Target, a DUF7053 domain-containing protein from Mycena: MRFRLGLAVLAFASSSAGHVVTRRSIFDKTSIITSTKHINAPLDAVIATLHDFQTMINLNPLVTSSVQDSTDPNKFTITDELPLIPSLGLSFPTTYVAEFEALPDGMNTNNSAQAGVSLHNEWRAVANATGGTDLTETDTLTANFLLTGIVTDELTTSHNQLMDALAAKLEAENPQ

Starting nanobody (VHH): EVQLVESGGGLVQAGGSLRLSCVASGITIRDHMMAWYRQPPGNERDWVATIWDDTTSYADSVKGRFTVSRDNAKNTLYLQMNSLEPEDTATYYCWDNDNKIWGQGTLVTVSS

This is the structural model for those sequences.
């Protein structure tokens, strides 16, 4: 195997400027990833941080820039540095549109990237009966089957780091 | 015509208080997710507060000082701003998330 397929596919998708056509096919694969973390912070503090979309974006270790849409404050254009070949230090900038939706008990995101990659995140917070908050993130990734392995691995790593950073922030701000 | 109109901005000394109003016309804001945003001079627009039903959320920088509320009979959203600081200087905007519309903005200037 002389070439990584993920690098070539990402470069190809960036040429679709001018309009976005989202098409699903039988070659698309959907993966669902669920993570839960206990956070030693009050429920209302966790929910308020989830509703601070800029803070949530900044906690993602892959993000290098973000721009809020001028007319819809729930929409952001985000650029990540996606590590395609981490052992060689090779990474690729990937730009996508994220749409955030605040909910009374959490927050959702819809993310559309090139090459037909789409990601839906659901964040839900529940008070723990013995104190603190249980936070669950459910990620639904849809991508071409050639991409799903690489994209799933990078998302799992970055979102685990995001969840850890979020918990650390909230626990530092809400000491017991 | 459908619009949101903010009022109540002005010049105030640090430590002072202001109450902003956002009157909706042509729409009813009952049960809508409503928010306040602010844009400091020369900077990007920042989220301030959100209200839906009985639930409120606040940015860390204003928590404990600002209170968002609504009066459905008057079709009006409010922002009570207490203990104002020079860093609160901005144009404040009302946002109706359900209808995706902005108000025109009201300028708040906090002097030291």
């Amino acid at each position: 195997m002389r070439f990584r397929l993920g690098l070539a596919v990402l470069a190809f998708a960036s040429s679709s400027a001018g309009h976005v056509v989202t098409r699903r096919s039988i070659f698309d694969k959907t993966s669902i990833i669920t993570s839960t973390k206990h956070i030693n912070a009050p429920l209302d503090a966790v929910i308020a941080t989830l509703h601070d979309f800029q803070t949530m974006i900044n906690l993602n270790p892959l993000v290098t820039s973000s721009v809020q849409d001028s007319t819809d404050p729930n929409k952001f254009t985000i650029t990540d540095e996606l590590p395609l070949i981490p052992s060689l230090g090779l990474s690729f900038p990937t730009t996508y549109v994220a749409e955030f939706e605040a909910l009374p008990d959490g927050m959702n995101t819809n993310n559309s990237a090139q090459a037909g990659v789409s990601l839906h995140n659901e964040w839900r917070a529940v008070a723990n009966a013995t104190g603190g908050t249980d936070l669950t993130e459910t990620d639904t990734l849809t991508a071409n089957f050639l991409l799903t392995g690489i994209v799933t691995d990078e998302l799992t790593t970055s979102h685990n780091q995001l969840m850890d950073a979020l918990a650390a922030k909230l626990e530092a701000e809400n000491p017991q | 015509e459908v619009q949101l109109v903010e009022s109540g901005g002005g010049l105030v000394q640090a430590g002072g208080s202001l109450r902003l109003s956002c009157v909706a016309s042509g729409i009813t804001i009952r049960d809508h997710m409503m928010a306040w945003y602010r844009q400091p001079p020369g900077n990007e627009r920042d989220w301030v507060a959100t209200i839906w039903d009985d639930t409120t959320s606040y940015a860390d920088s204003v928590k404990g000082r600002f209170t968002v509320s609504r009066d459905n009979a008057k079709n009006t959203l409010y922002l009570q701003m207490n203990s104002l600081e020079p860093e609160d200087t901005a144009t404040y905007y009302c946002w109706d998330n359900d209808n995706k519309i902005w108000g025109q903005g009201t300028l708040v200037t906090v002097s030291s």

Residues are numbered sequentially along each chain, not by an antibody scheme. All structures and binding outcomes here are computer predictions, with nothing measured.

The site spans a helix bearing the target's Ala48 and His51, a loop from Asp69 to Asn74, a patch from Ala102 to Pro104, and a helix carrying Lys169. The nanobody's CDR2 lies against the first helix and the patch, which Met33 of CDR1 also reaches, while CDR3 meets the loop. Its framework takes part too: Tyr37, Arg45 and Trp102 contact the target loop, Trp47 rests against target His51 and Asp52, and Asp60 forms a salt bridge with target Lys169.

Each variant is built on, and compared with, the working design, the best so far. Mutations always refer to the nanobody.

## Variant 1: N97R

Asn97, in CDR3, hydrogen-bonds to the target's Asn74. With arginine there, predicted binding is much weaker, and the model cannot place the nanobody reliably. A long, charged side chain probably cannot reproduce the short-range pairing of two amides.

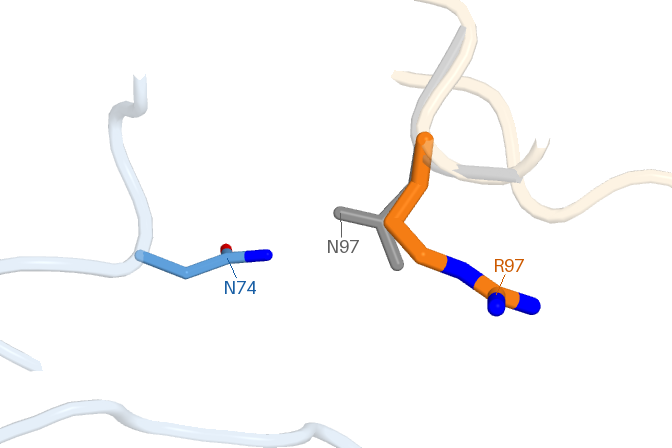
N97R overlaid on the earlier pose near target Asn74, with the old side chain in gray, the new in orange and target residues in blue. Throughout, dashed lines are the polar contacts of just the one model drawn; a bond that most other predictions lack is treated as absent in the text.

## Variant 2: S57Y/Y58F/K100L

In CDR2, Ser57 sits against target Ala48 and His51 and hydrogen-bonds to the histidine, while Tyr58 grazes Ala48. Lys100 in CDR3 just brushes target Asn74. Predicted binding falls sharply, leaving no dependable pose. A bulky ring at 57 may crowd the helix, but the three mutations cannot be judged separately.

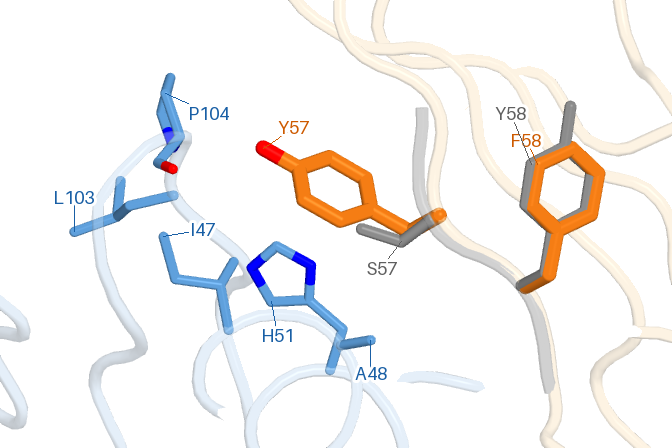
S57Y and Y58F on the earlier pose, beside target Ala48, His51 and Pro104.

## Variant 3: S57N

Here only Ser57, the partner of target His51, changes. The result is far weaker predicted binding and an uncertain placement. Asparagine can form hydrogen bonds, but it is larger and holds its polar atoms farther out, so polarity alone seems insufficient.

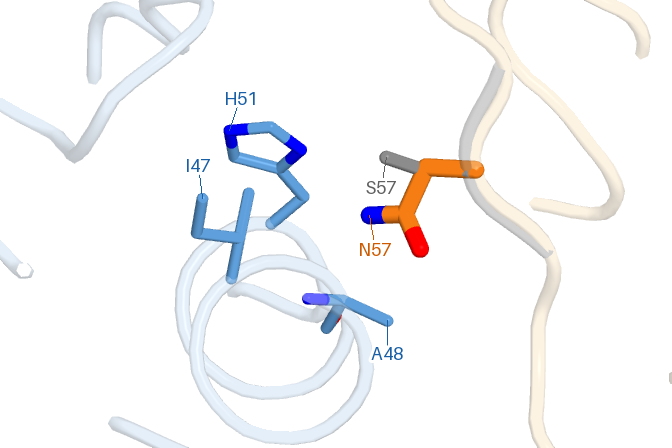
S57N on the earlier pose, with target Ile47, Ala48 and His51.

## Variant 4: S57K

Lysine replaces the same serine against the target's Ala48 and His51. Binding is predicted to be much weaker, and no clear pose emerges. Although the acidic target Asp44 lies nearby, any attraction probably cannot make up for losing serine's close fit.

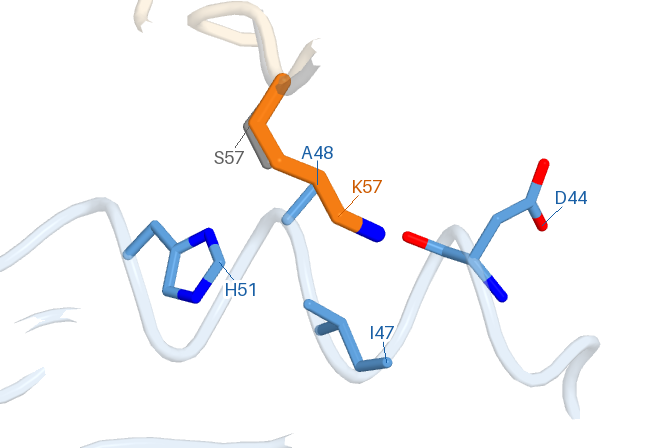
S57K on the earlier pose, with target Asp44, Ala48 and His51.

## Variant 5: M33I

Met33 in CDR1 leans on the target's Ala102. Isoleucine makes predicted binding much weaker, and the modelled complex becomes unreliable. Both residues are hydrophobic, so shape is the likely issue: methionine is long and flexible, whereas isoleucine is shorter and branches next to the backbone.

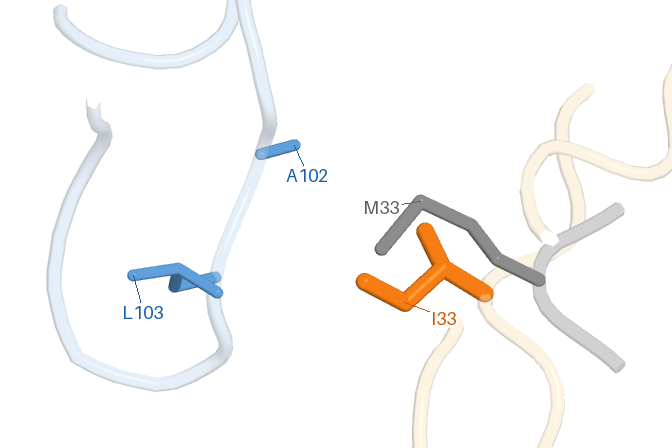
M33I near target Ala102 and Leu103.

## Variant 6: T56I

Thr56 in CDR2 has no lasting contact with the target. Predicted binding is stronger with isoleucine, and T56I enters the working design. Ile56 makes no consistent contact either, so the interface does not explain the gain. An indirect effect on the shape of CDR2 is possible.

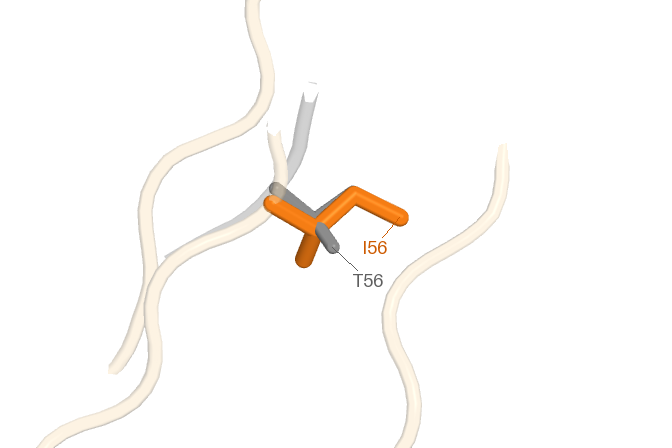
T56I, with no target residue close enough to draw.

## Variant 7: D53G

Asp53, also in CDR2, stays largely clear of the target. Swapping it for glycine gives weaker predicted binding. Gly53 remains out of contact, although the nanobody's Thr55 now settles against target Pro104. That suggests a small shift in the loop, but does not account for the loss.

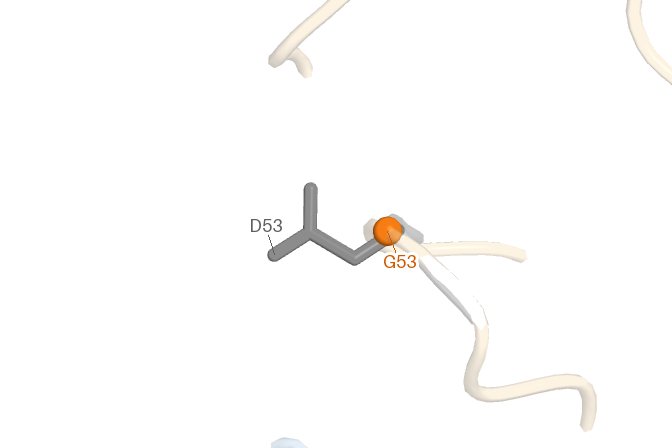
D53G, with no target residue within drawing range.

## Variant 8: W52Q/T55V/K100I

Trp52 in CDR2 covers the target's Leu103 and Pro104. Thr55 skims Pro104, and Lys100 lightly touches target Asp72 and Asn74. Together the mutations leave predicted binding far weaker, without a trustworthy pose. Polar glutamine may be a poor partner for this hydrophobic patch, though the other two changes could contribute.

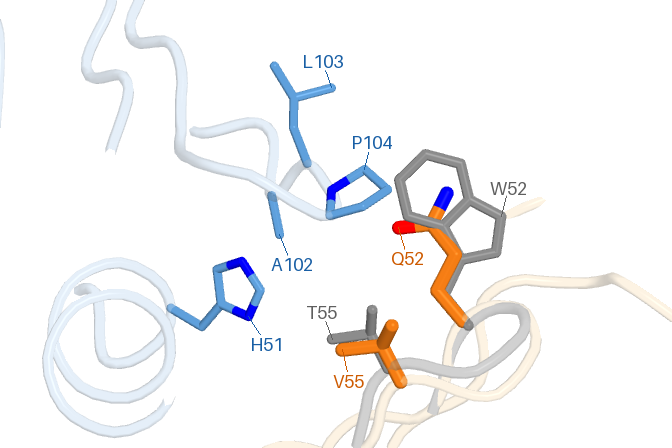
W52Q and T55V on the earlier pose, beside target His51, Leu103 and Pro104.

## Variant 9: W52I

This variant trades the tryptophan over target Leu103 and Pro104 for a smaller hydrophobic residue. Predicted binding is weaker. The nanobody adopts a different pose, in which Ile52 lies against target Lys169. With the surrounding residues unchanged, isoleucine apparently cannot hold the place that the broad ring occupied.

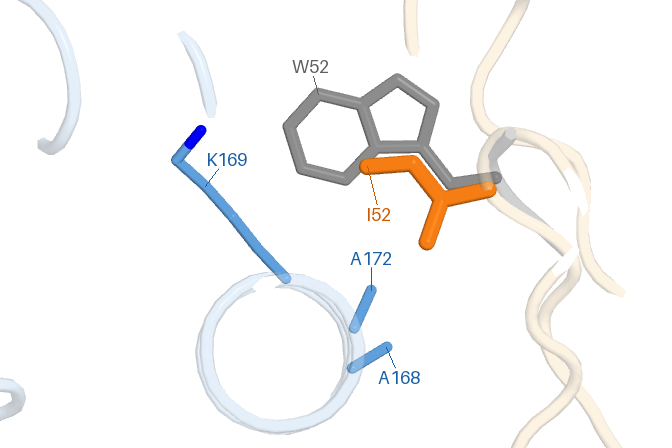
W52I near target Ala168, Lys169 and Ala172, with the old binder laid onto the new pose.

## Variant 10: D31S

Asp31 in CDR1 makes no regular contact with the target. The serine variant comes out with weaker predicted binding. Ser31 also stays off the surface, and Thr55 again comes to rest on target Pro104. As with D53G, the contacts offer no explanation for the drop.

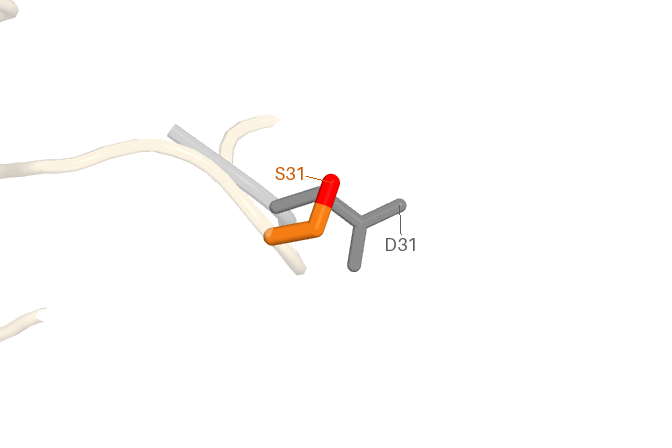
D31S, with no target residue near enough to show.

## Variant 11: N97T

Threonine takes the place of Asn97 and its hydrogen bond to target Asn74. Predicted binding weakens greatly, and the pose is no longer well defined. Since both a longer and a shorter polar residue do poorly, the reach and geometry of the amide probably matter.

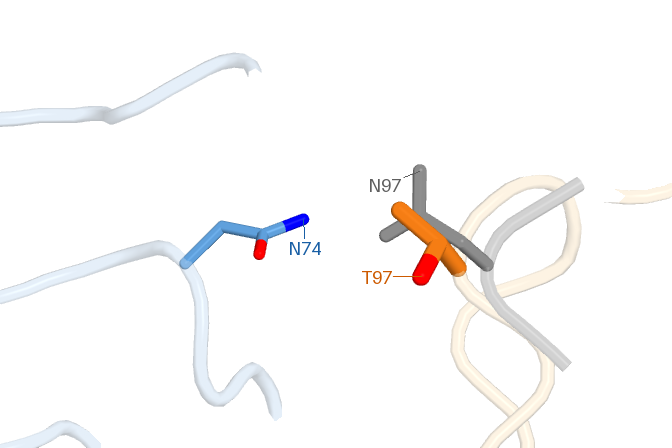
N97T on the earlier pose, next to target Asn74.

## Variant 12: S57G/Y58Q/N97M

Ser57 and Asn97 hydrogen-bond to the target's His51 and Asn74, respectively, and Tyr58 has marginal contact with target Ala48. The model predicts much weaker binding and finds no convincing arrangement. Removing two polar side chains that meet the target is a plausible cause, but no single mutation can be blamed.

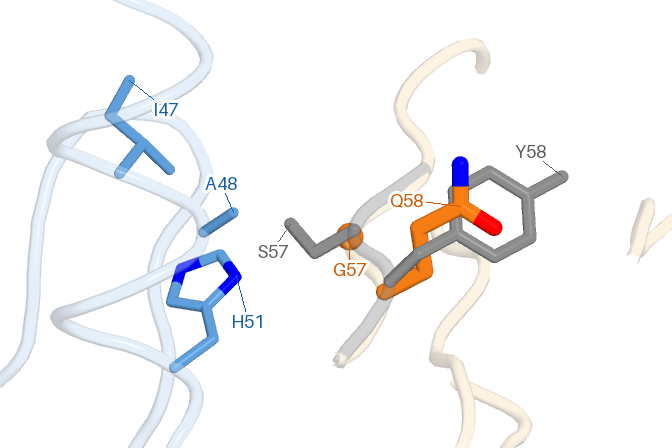
S57G and Y58Q on the earlier pose, with target Ile47, Ala48 and His51.

## Variant 13: W95L

Trp95 in CDR3 presses against the target's Pro73, as do the nanobody's Tyr37 and Trp102. With leucine, predicted binding is far weaker and the placement doubtful. Proline rings stack well on aromatic faces, and leucine probably leaves a gap in this aromatic cradle.

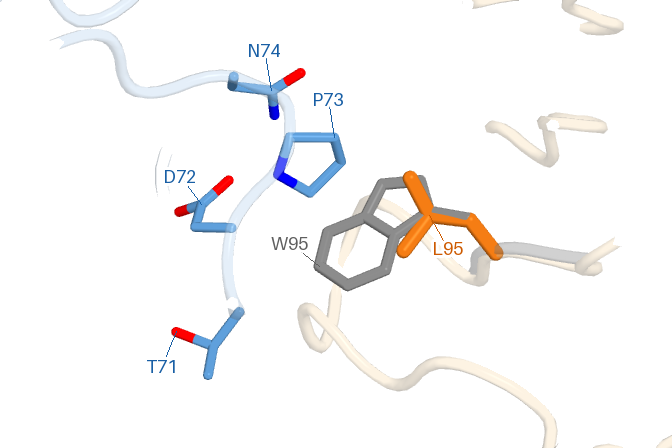
W95L on the earlier pose, beside target Thr71 to Asn74.

## Variant 14: W95V

Valine now replaces the tryptophan facing target Pro73. Again predicted binding is much weaker, with no secure pose. Valine is smaller still than leucine, which supports the idea that this position needs a large, flat surface as well as hydrophobicity.

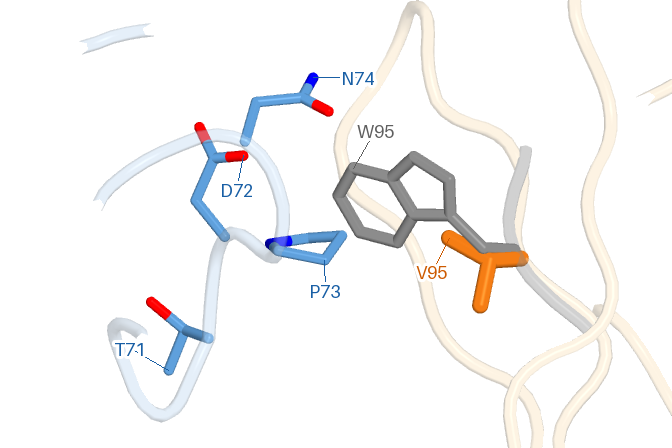
W95V on the earlier pose, beside target Pro73 and its neighbors.

## Variant 15: M33S/T55K/S57Y

Met33 contacts target Ala102, Thr55 lies at the edge of target Pro104, and Ser57 nestles against target Ala48 and His51. A large loss in predicted binding follows, and the complex cannot be modelled with confidence. Positions 33 and 57 have each proved sensitive alone, so either could be responsible. The effect of Lys55 is unknown.

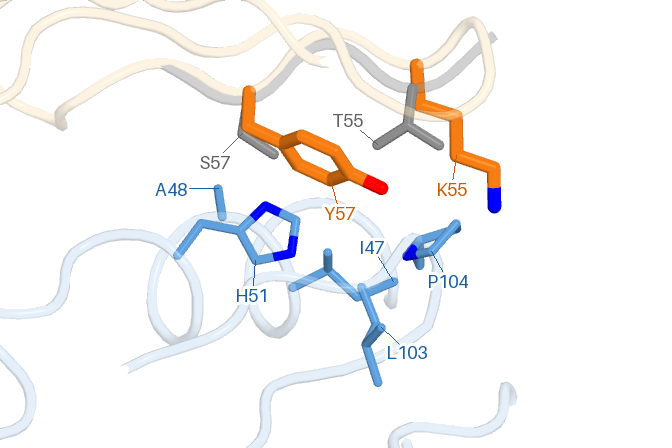
S57Y and T55K on the earlier pose, with target Ala48, His51 and Pro104.

## Variant 16: D31S/W52I/D53G

Trp52 rests on the target's Leu103 and Pro104, while Asp31 and Asp53 have no stable contacts. Each mutation has already been tried singly on this working design. Combined, they make predicted binding much stronger, and all three join T56I in the working design.

Ile52 now spans target Ala102, Leu103 and Pro104, and Thr55 closes onto Pro104. Ser31 and Gly53 still make no steady contact. One interpretation is that replacing the aspartates lets the loops adjust so that the compact isoleucine can seat itself on the hydrophobic patch. Because each mutation alone weakens predicted binding, the gain belongs to the combination.

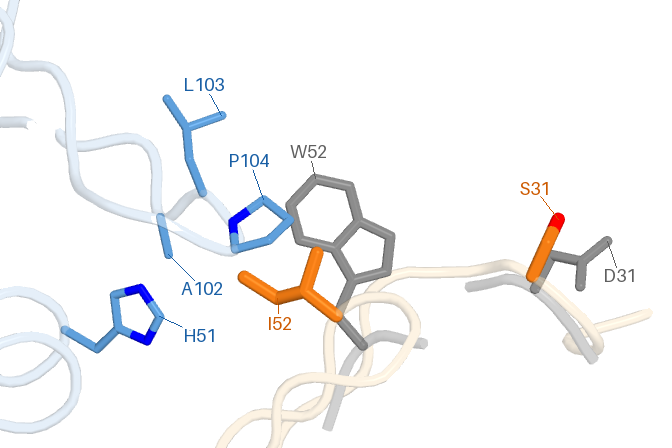
W52I and D31S, with target His51, Ala102, Leu103 and Pro104.

## Variant 17: S57A

Ser57 still touches target Ala48 and hydrogen-bonds to His51, and alanine removes only its hydroxyl. Predicted binding becomes far weaker, with the pose left unresolved. Crowding can hardly explain this. Taken with the larger replacements, it suggests that the position needs both small size and a hydroxyl.

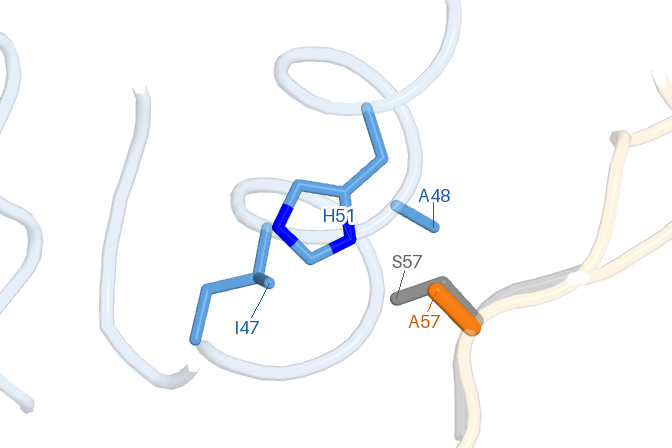
S57A on the earlier pose, with target Ile47, Ala48 and His51.

## Variant 18: M33G/I52R/T55S

All three residues meet the same target patch: Met33 at Ala102, Ile52 from Ala102 to Pro104, and Thr55 at Pro104. This variant has much weaker predicted binding and no reliable placement. Stripping away nonpolar surface while adding a charge probably undoes the packing, though the individual contributions are unknown.

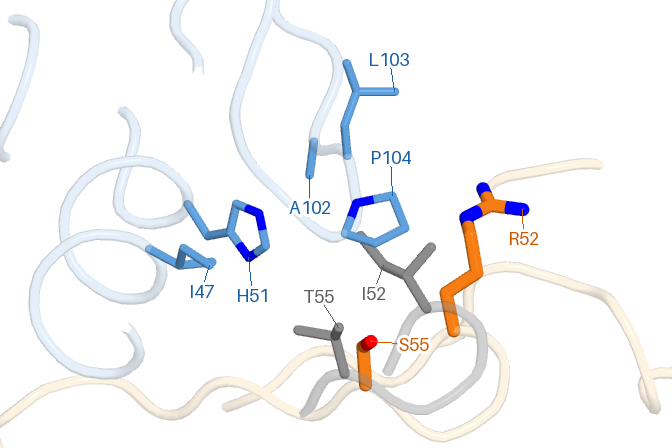
I52R and T55S on the earlier pose, with target His51, Ala102, Leu103 and Pro104.

## What the target wants from a binder

The best design overall is variant 16, carrying D31S/W52I/D53G/T56I: EVQLVESGGGLVQAGGSLRLSCVASGITIRSHMMAWYRQPPGNERDWVATIIGDTISYADSVKGRFTVSRDNAKNTLYLQMNSLEPEDTATYYCWDNDNKIWGQGTLVTVSS

Its predicted binding is much stronger than that of the starting nanobody, and its interface is modelled with confidence.

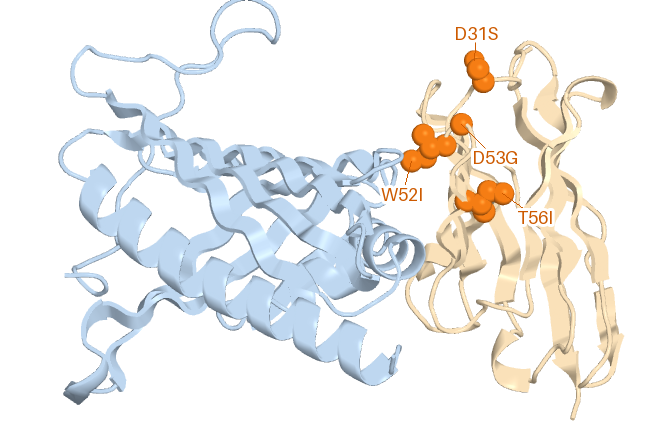
The whole final complex, with the target in pale blue, the nanobody in pale orange and the side chains that differ from the start as orange spheres.

The predictions favor nonpolar cover for the target's Ala102 to Pro104, supplied by Met33, Ile52 and Thr55. Ile52 is favored when Ser31 and Gly53 accompany it, and Ile56 helps without a direct contact. Target Pro73 calls for an aromatic cradle, with Trp95 alongside Tyr37 and Trp102. Two small polar residues appear to need an exact fit: Ser57 for target His51, and Asn97 for target Asn74.

The framework contributes further contacts, although no variant tests them. Trp47 lies against target His51 and Asp52, while Arg45 and Trp102 hydrogen-bond to the backbone of target Ser70 and Thr71, respectively. Lys63 forms a salt bridge with target Asp44, and Asp60 with target Lys169, despite the like charge of target Glu173 nearby.

The predictions argue against enlarging Ser57 or removing its hydroxyl, replacing Asn97, shrinking Trp95 to an aliphatic residue, or branching the side chain at 33. Polar or charged residues at 52 also look unpromising, though they appear only alongside other mutations. Around the hydrophobic patch, the predictions favor judging mutations together, since changes that weaken modelled binding singly can strengthen it as a set.